# An antibody interface with Cmr5

An arginine in a loop of Cmr5, a protein associated with type III-B CRISPR systems in Sulfolobaceae, lay where both chains of the starting antibody Fv met the target. All structures and binding outcomes described here were predicted, and none was tested by experiment.

Target sequence: MSTQQSSNEKLLDVATIIAISASRPAGRDAGPSVDSSTINNLLTFIQSRRDVNELLAFIMRQTGRGEIDQNTGKLLLQHLRGLSPDKAIQLLGYVKWIYETLTSRDIKMDRSKLNSVKTFSELVELIAKG

Starting design: VH: QVQLVQSGAEVKKPGSSVKVSCKASGYNFTKYAISWVRQAPGQGLEYLGYILPKKDKTNYNEKFKGRVTITADKSTSTAYMELSSLRSEDTAVYYCARIIVDPNDLDDEGVWGQGTMVTVSS VL: DVVMTQSPLSLPVTLGQPASISCRSSQSLVDEYGDNLLNWFQQRPGQSPRRLIYKASDRDSGVPDRFSGSGSGTDFTLKISRVEAEDVGVYYCMQSNHSEDTFGQGTKLEIK

Predicted structure:
């Protein structure tokens, strides 16, 4: 029970870091560095292929093509490596949810503090404070 | 390697317009904004505007609003800057450049075109 | 409009000595994510400009480590630890945080 609880918290923390990176605008007036469709494609890929090494290869290709920015690409490679397919699906599902939160126009937060956010709990606190 | 190659020098009469092209190669053209900057002889750099090709989103220096139009052709990886109602003070070298930074791109590489001299004289 | 003010406008320097160029913005260049959107460019005689520094302190690819940027908010500095002959040219700061990009007036670096 506590190990399962700690594992989910660890995945949420990692997903928070990845989502913050992926949601960052790619310059002034630009959309997020990683499009939501790209995140959806990663999730669909691992759900279908169920092979994390193939997912890592796909991420490297998408980073080389510019569909994934270099910072987010590195984070994905670092944190997906060694995961089971089920854990990779869970991680990317969390990334998707947090990314959608961060790219919502309706959710207020002090975005200057996002670079210092390292955990899901810190992100929750940042959003709750408004 | 990233390159921006511009069209050749132009001599124009006052009141006419000029369209300068900027062909990009060596990177994903739609990912980065292309900025246009000019430099009159002996003067500093002056921003004209930019385009983000993925979204066709433009931004213009207010000084030139109404006279400058920036477009992009994704199929040829080419950006264009058109300046209308030319005056003698528009005589300058016109540059295209990748100068707006993606904060997440660790190897973001700034690059400028070679410049296009536009001379406006009667 | 954001006004960018450079000093000095002319900078004669002895080879091998340090050089320092100041850039001041009339408005904060900190974006909503906490990054300072200030760039430094070098223009050698007869050449196109070249980006040296972005985000106030990040060195562009292939730029020698004798170039460094610092500062935040409204006050920024470009330093050259040891000036070489190839460093002759005009240096510009540029902000990209506000609706229109704007350049400083330029600083002409010369070897005296």
């Amino acid at each position: 029970m506590s190990t399962q609880q700690s594992s989910n918290e660890k995945l949420l923390d990692v997903a928070t870091i990845i989502a913050i990176s992926a949601s960052r605008p790619a310059g002034r007036d630009a959309g997020p560095s990683v499009d939501s469709s790209t995140i959806n494609n990663l999730l669909t890929f691992i759900q279908s292929r169920r092979d994390v090494n193939e997912l890592l290869a796909f991420i490297m290709r998408q980073t080389g093509r510019g569909e994934i920015d270099q910072n987010t690409g590195k984070l994905l490679l670092q944190h997906l490596r060694g995961l089971s397919p089920d854990k990779a699906i869970q991680l990317l599902g969390y990334v998707k949810w947090i990314y959608e939160t961060l790219t919502s126009r309706d959710i207020k937060m002090d975005r200057s503090k996002l670079n210092s956010v390292k955990t899901f709990s810190e992100l929750v606190e940042l959003i709750a404070k408004g | 390697q990233v390159q921006l190659v511009q069209s050749g020098a132009e001599v124009k009469k006052p009141g006419s317009s000029v369209k300068v092209s900027c062909k990009a190669s060596g990177y994903n053209f739609t990912k980065y904004a292309i900025s246009w900057v000019r430099q009159a002889p002996g003067q500093g750099l002056e921003y004209l505007g930019y385009i983000l090709p993925k979204k066709d989103k433009t931004n213009y220096n207010e000084k030139f609003k109404g006279r400058v139009t920036i477009t992009a052709d994704k199929s040829t990886s080419t950006a264009y800057m058109e300046l209308s109602s030319l005056r003698s003070e528009d005589t300058a070298v016109y540059y295209c450049a990748r100068i707006i930074v993606d904060p997440n791109d660790l190897d973001d590489e700034g690059v400028w075109g070679q410049g296009t001299m536009v001379t406006v004289s009667s | 409009d954001v006004v960018m003010t450079q000093s000095p406008l002319s900078l004669p320097v002895t080879l091998g000595q340090p050089a320092s160029i100041s850039c001041r913005s009339s408005q904060s260049l900190v974006d909503e994510y906490g990054d300072n959107l200030l760039n430094w460019f070098q223009q050698r005689p007869g050449q196109s400009p070249r980006r040296l520094i972005y985000k106030a302190s990040d060195r562009d690819s292939g730029v020698p480590d004798r170039f460094s940027g610092s500062g935040s908010g409204t006050d920024f500095t470009l330093k050259i630890s040891r000036v070489e002959a190839e460093d002759v040219g005009v240096y510009y700061c540029m902000q990209s945080n506000h609706s229109e990009d704007t350049f400083g007036q330029g600083t002409k670096l010369e070897i005296k």

Binder residues carry the prefix H: (heavy) or L: (light), target residues carry none, and numbering is sequential along each chain. Each mutant was made from the incumbent, the best design up to that point, and compared with it.

## The loop arginines and the Gln70 flank

Carrying L:Y33L/L:D101T, the binder was predicted to be severely impaired. L:Tyr33 had rested against Arg24, Pro25, Arg111 and Leu114, while L:Asp101 had formed a salt bridge with Arg28. The mutant could not be placed reliably on the target, and the loss of either the ring or the charge could have been responsible.

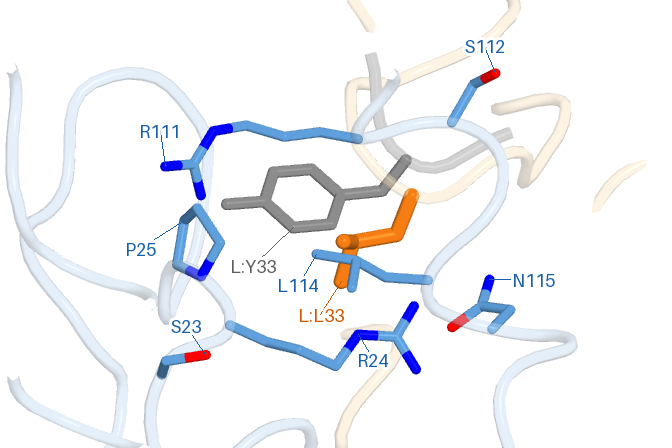
L:Y33L is shown near Arg24, Pro25 and Arg111, with the old side chain gray, the new one orange and target residues blue. The close-ups each come from a single predicted structure, whose polar contacts are dashed; the text follows the consensus of the predictions, so the two can differ.

H:D107N/L:S96L was a predicted gain for binding and became the incumbent. H:Asn107 settled against Gln70, which the aspartate had only grazed, while position L:96 kept its backbone hydrogen bond to Arg28. A neutral amide may have suited this flank better, but hydrogen bonds also shifted elsewhere, and neither mutation was tested alone.

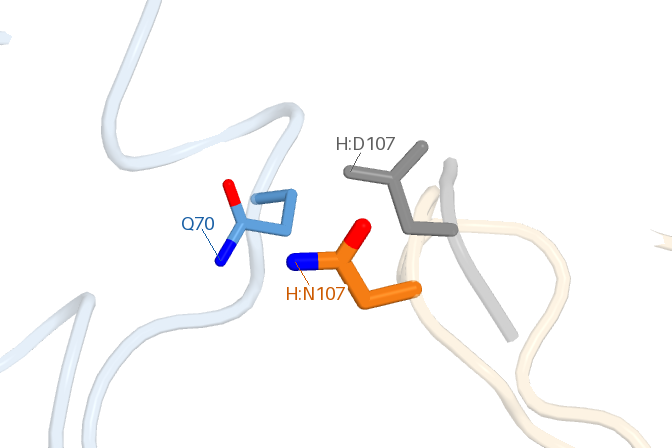
H:D107N is shown beside Gln70.

The predicted effect of H:K55D/H:P103F was weaker binding. H:Lys55 had donated a hydrogen bond to the backbone of Asp29, a role that a carboxylate cannot fill, and H:Pro103 had lain against Arg24. Neither replacement found a lasting contact.

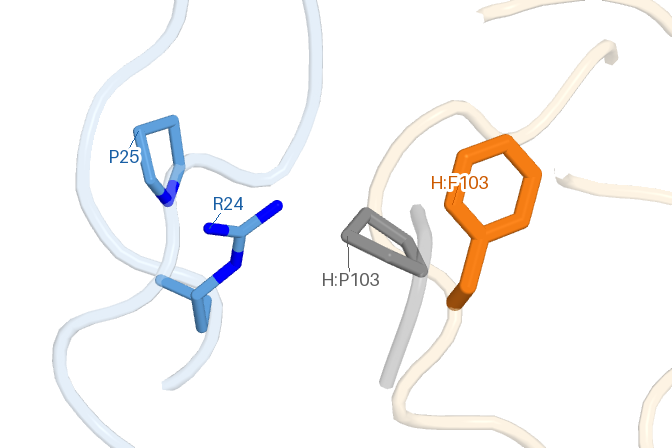
H:P103F is shown with Arg24 and Pro25.

Against the incumbent, H:L106D/L:S99D was predicted to leave binding about the same, and it was not retained. The packing of H:Leu106 against Gln70 disappeared, and L:Asp99, like the serine, only brushed Arg28. Both positions appeared to be peripheral.

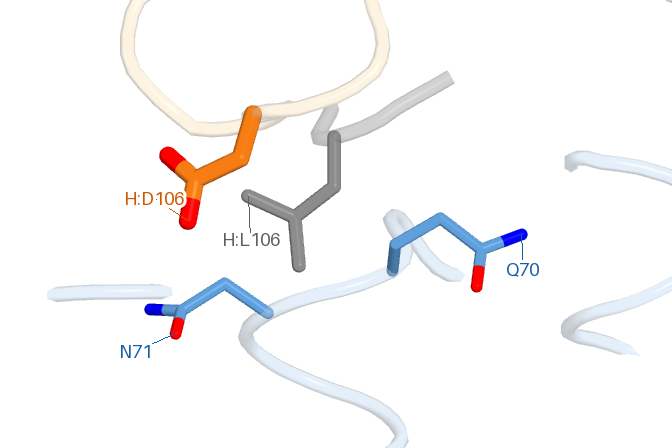
H:L106D is shown with Gln70 and Asn71.

In modelled binding, the H:P103E/H:N107S mutant was essentially unchanged, so the incumbent stayed. H:Glu103 added a salt bridge to its packing with Arg24, and H:Ser107 met Gln70 through a hydrogen bond in place of packing. The new polar contacts brought no net benefit.

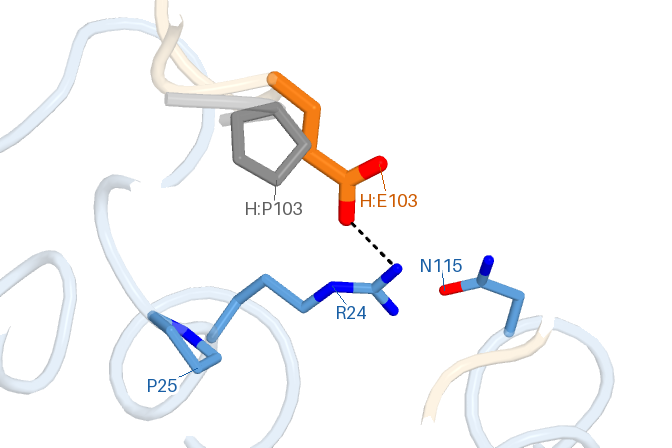
H:P103E is shown with Arg24, Pro25 and Asn115.

With H:D105N, the binder was predicted to improve, and it became the incumbent. The residue itself hardly reached the target, but its neighbour H:Asn104 gained a hydrogen bond to Asp69 and packing against Asn71. Removing a negative charge near Asp69 plausibly eased repulsion and let CDR-H3 settle.

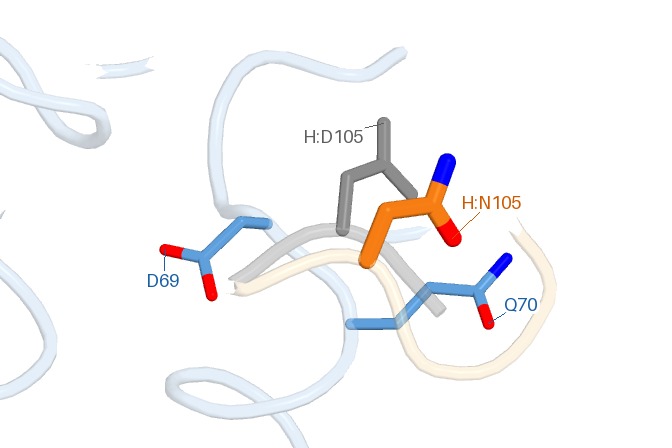
H:D105N is shown with Asp69 and Gln70.

## CDR-L1 and the tip of CDR-H3

L:G34S/L:D35N amounted to a large predicted loss, with no dependable bound arrangement. L:Asp35 had formed a salt bridge with Arg24, which a neutral amide cannot reproduce. Replacing L:Gly34, at the fringe of Ser112, may also have strained the binder's loop.

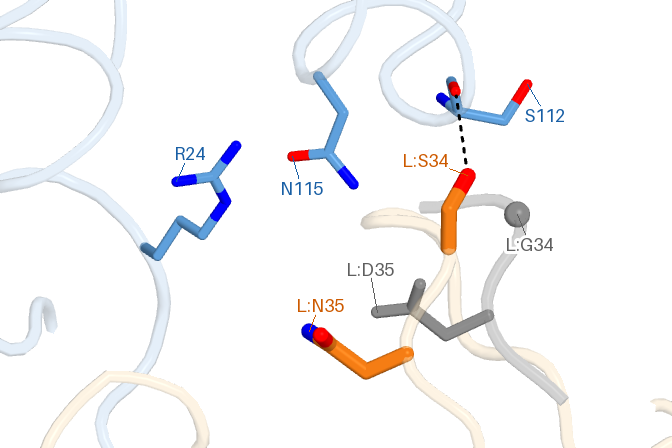
L:G34S/L:D35N is shown with Arg24, Ser112 and Asn115.

The expected effect of H:K55W/H:N104L was much weaker binding. H:Asn104 had hydrogen-bonded to Ser33, Asp69 and the backbones of Ser21 and Asn71, and H:Lys55 to the backbone of Asp29. No credible complex emerged, perhaps because leucine matches asparagine in size but offers no polar side-chain groups, although the tryptophan may have contributed.

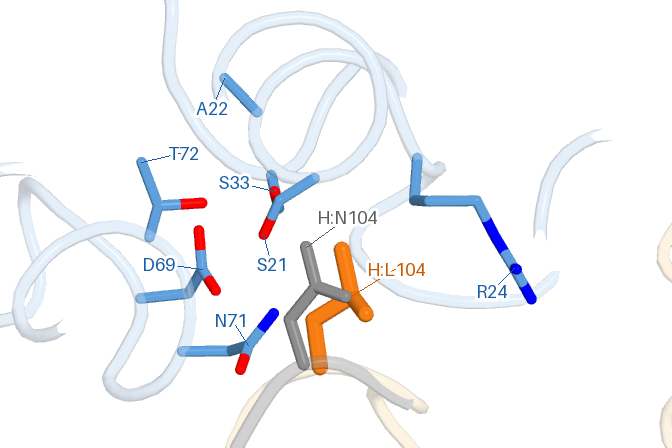
H:N104L is shown among Ser21, Ser33, Asp69 and Asn71.

Relative to the incumbent, H:N104V was predicted to make a poorer binder. The asparagine's network gave way to a backbone hydrogen bond with Gln70, and nearby CDR-H3 residues lost their packing against Arg24, Ala26 and Gly27. This single mutation suggested that the amide helped to position the whole loop.

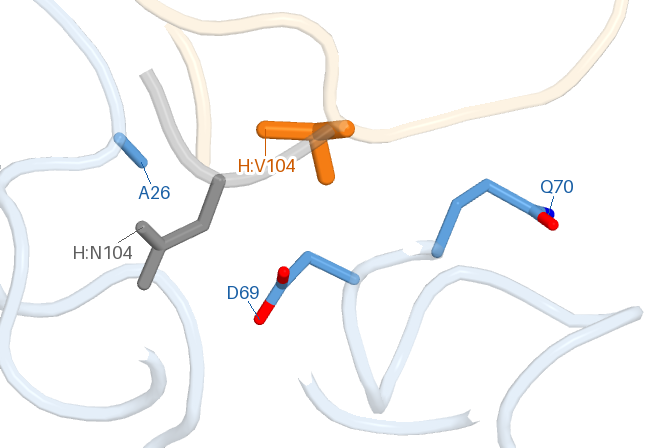
H:N104V is shown with Ala26, Asp69 and Gln70, the old binder laid onto the new pose.

In computed binding, the H:N28L/L:Y33D mutant was severely impaired, and its placement was uncertain. H:Asn28 had only skimmed Arg65, Gly66 and Glu67, whereas L:Tyr33 had packed against Arg24, Pro25 and Arg111. The tyrosine was therefore the likelier loss, even though an acid might seem suited to a site between arginines.

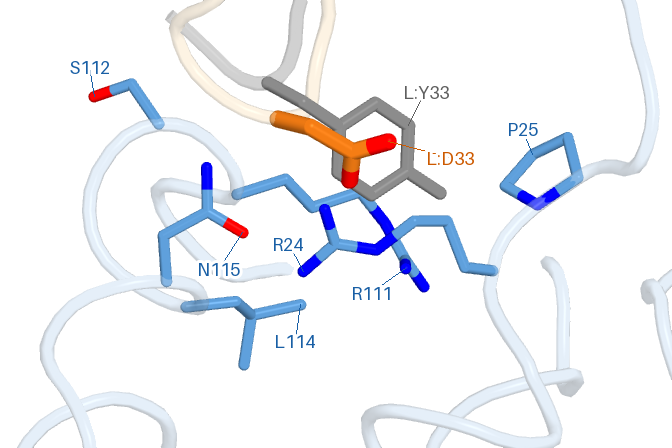
L:Y33D is shown with Arg24, Pro25 and Arg111.

Carrying L:Y33Q alone, the binder was predicted to bind far more weakly. Glutamine kept the contact with Pro25 but lost both arginines. L:Glu32 also lost its salt bridge to Arg111, and L:Lys55 came close to the like-charged Arg24. The aromatic ring probably gave the arginines a broad surface that a flexible amide could not supply.

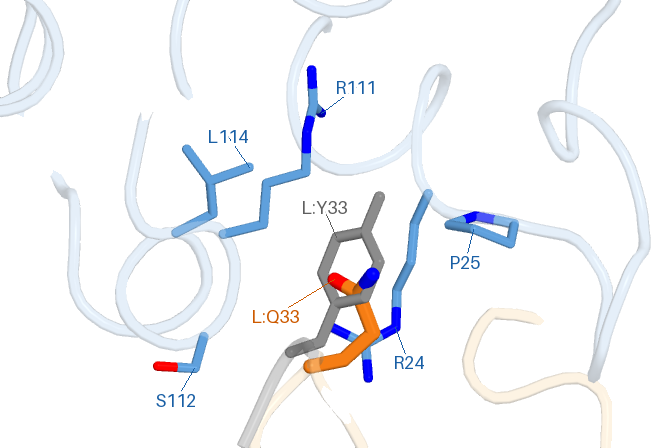
L:Y33Q is shown with Arg24, Pro25 and Arg111.

H:N107A/L:Y33Q was a large loss for predicted binding and gave no trustworthy pose. Alanine removed the amide with which H:Asn107 had engaged Gln70. Its cost could not be judged, because L:Y33Q had been so damaging by itself.

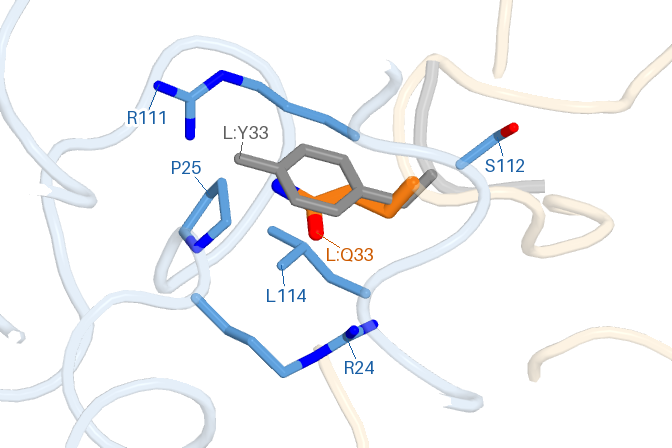
L:Y33Q is shown amid Arg24, Pro25, Arg111, Ser112 and Leu114.

## The surface around Ala26 and Ser33

The predicted consequence of H:D102E/L:D101Y was weaker binding. L:Tyr101 lay against Arg28 but could not preserve the salt bridge, and H:Glu102 exchanged packing against Ala26 for a backbone hydrogen bond. CDR-H3 also lost contacts with Arg24, Asp69 and Gln70, so either mutation could have mattered.

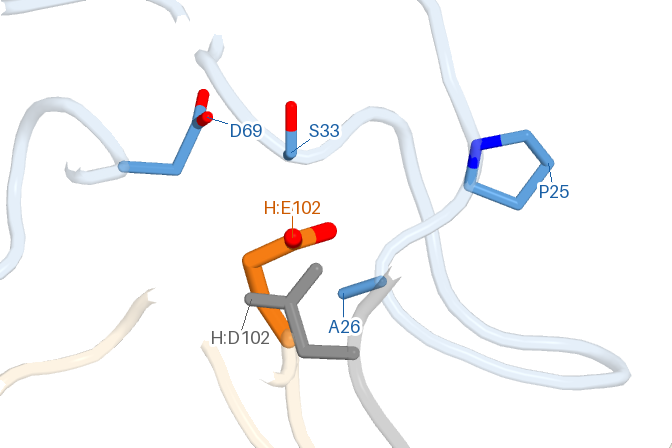
H:D102E is shown with Pro25, Ala26, Ser33 and Asp69.

Against the incumbent, H:K31R/H:I99L was predicted to yield a better binder, and both mutations were carried forward. H:Arg31 kept the lysine's hydrogen bond to the Ser33 backbone and gave up that to Gly66, while adding a bond to the Ser33 side chain and packing against Asp69. Position H:99 made no stable target contact in either form. The broader guanidinium group offered the readier explanation, but an indirect effect of leucine remained possible.

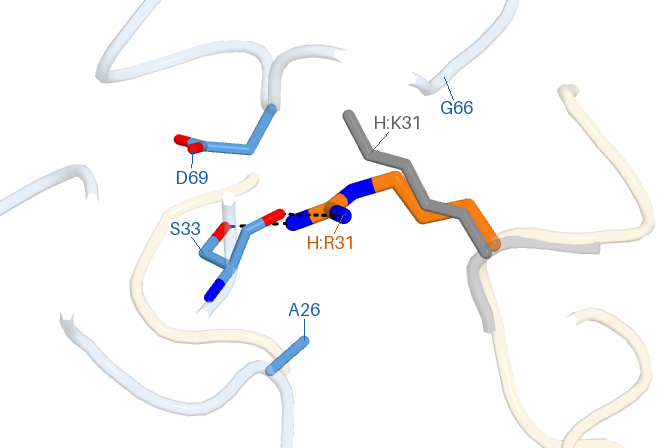
H:K31R is shown with Ser33, Gly66 and Asp69, the old binder laid onto the new pose.

In predicted binding, the H:P103E mutant was impaired. Glutamate formed a salt bridge with Arg24 but lost the proline's packing, which it had preserved in the earlier, neutral double mutant. Packing may thus have mattered more than charge here, although the two backgrounds differed at several positions.

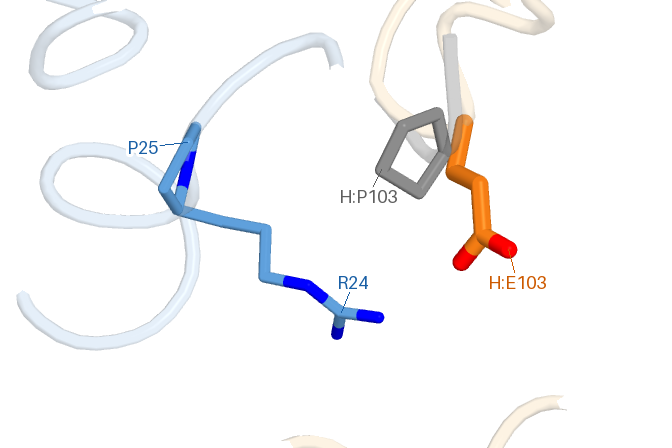
H:P103E is shown with Arg24 and Pro25.

Carrying the reversions H:R31K/H:N105D, the binder was predicted to be weaker than the incumbent. Lysine made only glancing contact with Ser33 and Asp69, and H:Asp105 restored a charge whose removal had earlier helped. The result was consistent with a role for H:Arg31 but did not isolate it.

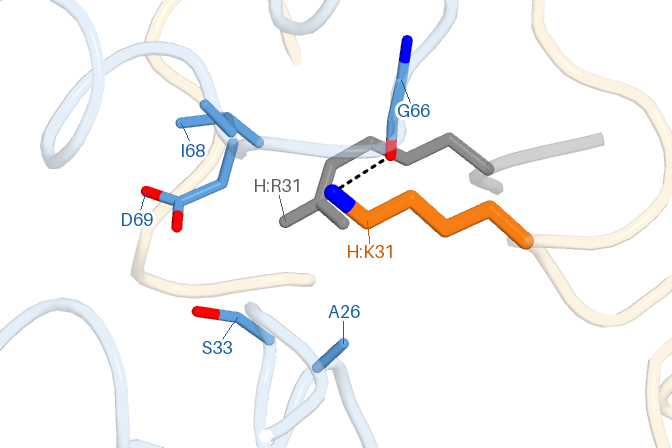
H:R31K is shown with Ala26, Ser33, Gly66 and Asp69.

## The interface as a whole

The best design carried H:K31R/H:I99L/H:D105N/H:D107N/L:S96L. It was predicted to bind far better than the starting Fv, with an interface modelled at moderate confidence.

Final design: VH: QVQLVQSGAEVKKPGSSVKVSCKASGYNFTRYAISWVRQAPGQGLEYLGYILPKKDKTNYNEKFKGRVTITADKSTSTAYMELSSLRSEDTAVYYCARLIVDPNNLNDEGVWGQGTMVTVSS VL: DVVMTQSPLSLPVTLGQPASISCRSSQSLVDEYGDNLLNWFQQRPGQSPRRLIYKASDRDSGVPDRFSGSGSGTDFTLKISRVEAEDVGVYYCMQLNHSEDTFGQGTKLEIK

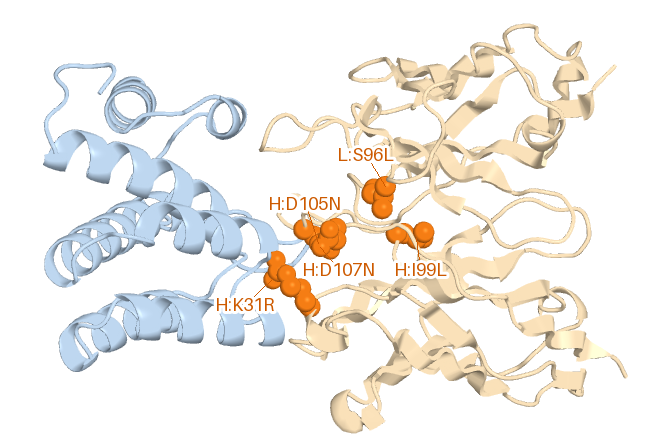
The final complex is shown with the target pale blue, the binder pale orange and the side chains that differ from the start as orange spheres.

The predictions favored a tyrosine at L:33 against Arg24, Pro25 and Arg111, and an asparagine at H:104 bonded among Ser21, Ser33, Asp69 and Asn71. Acids at L:32, L:35 and L:101 paired with Arg111, Arg24 and Arg28, respectively, although none was mutated alone. Near Asp69 and Gln70, the preference was for a neutral amide at H:105 and, on the evidence of paired mutations, asparagine at H:107 and arginine at H:31. Proline at H:103 was not bettered.

The changes to avoid were non-aromatic replacements of L:Tyr33, aliphatic replacements of H:Asn104, an acid at H:105 and, probably, removal of the light chain's salt bridges. A new salt bridge to Arg24 was not in itself enough to improve predicted binding.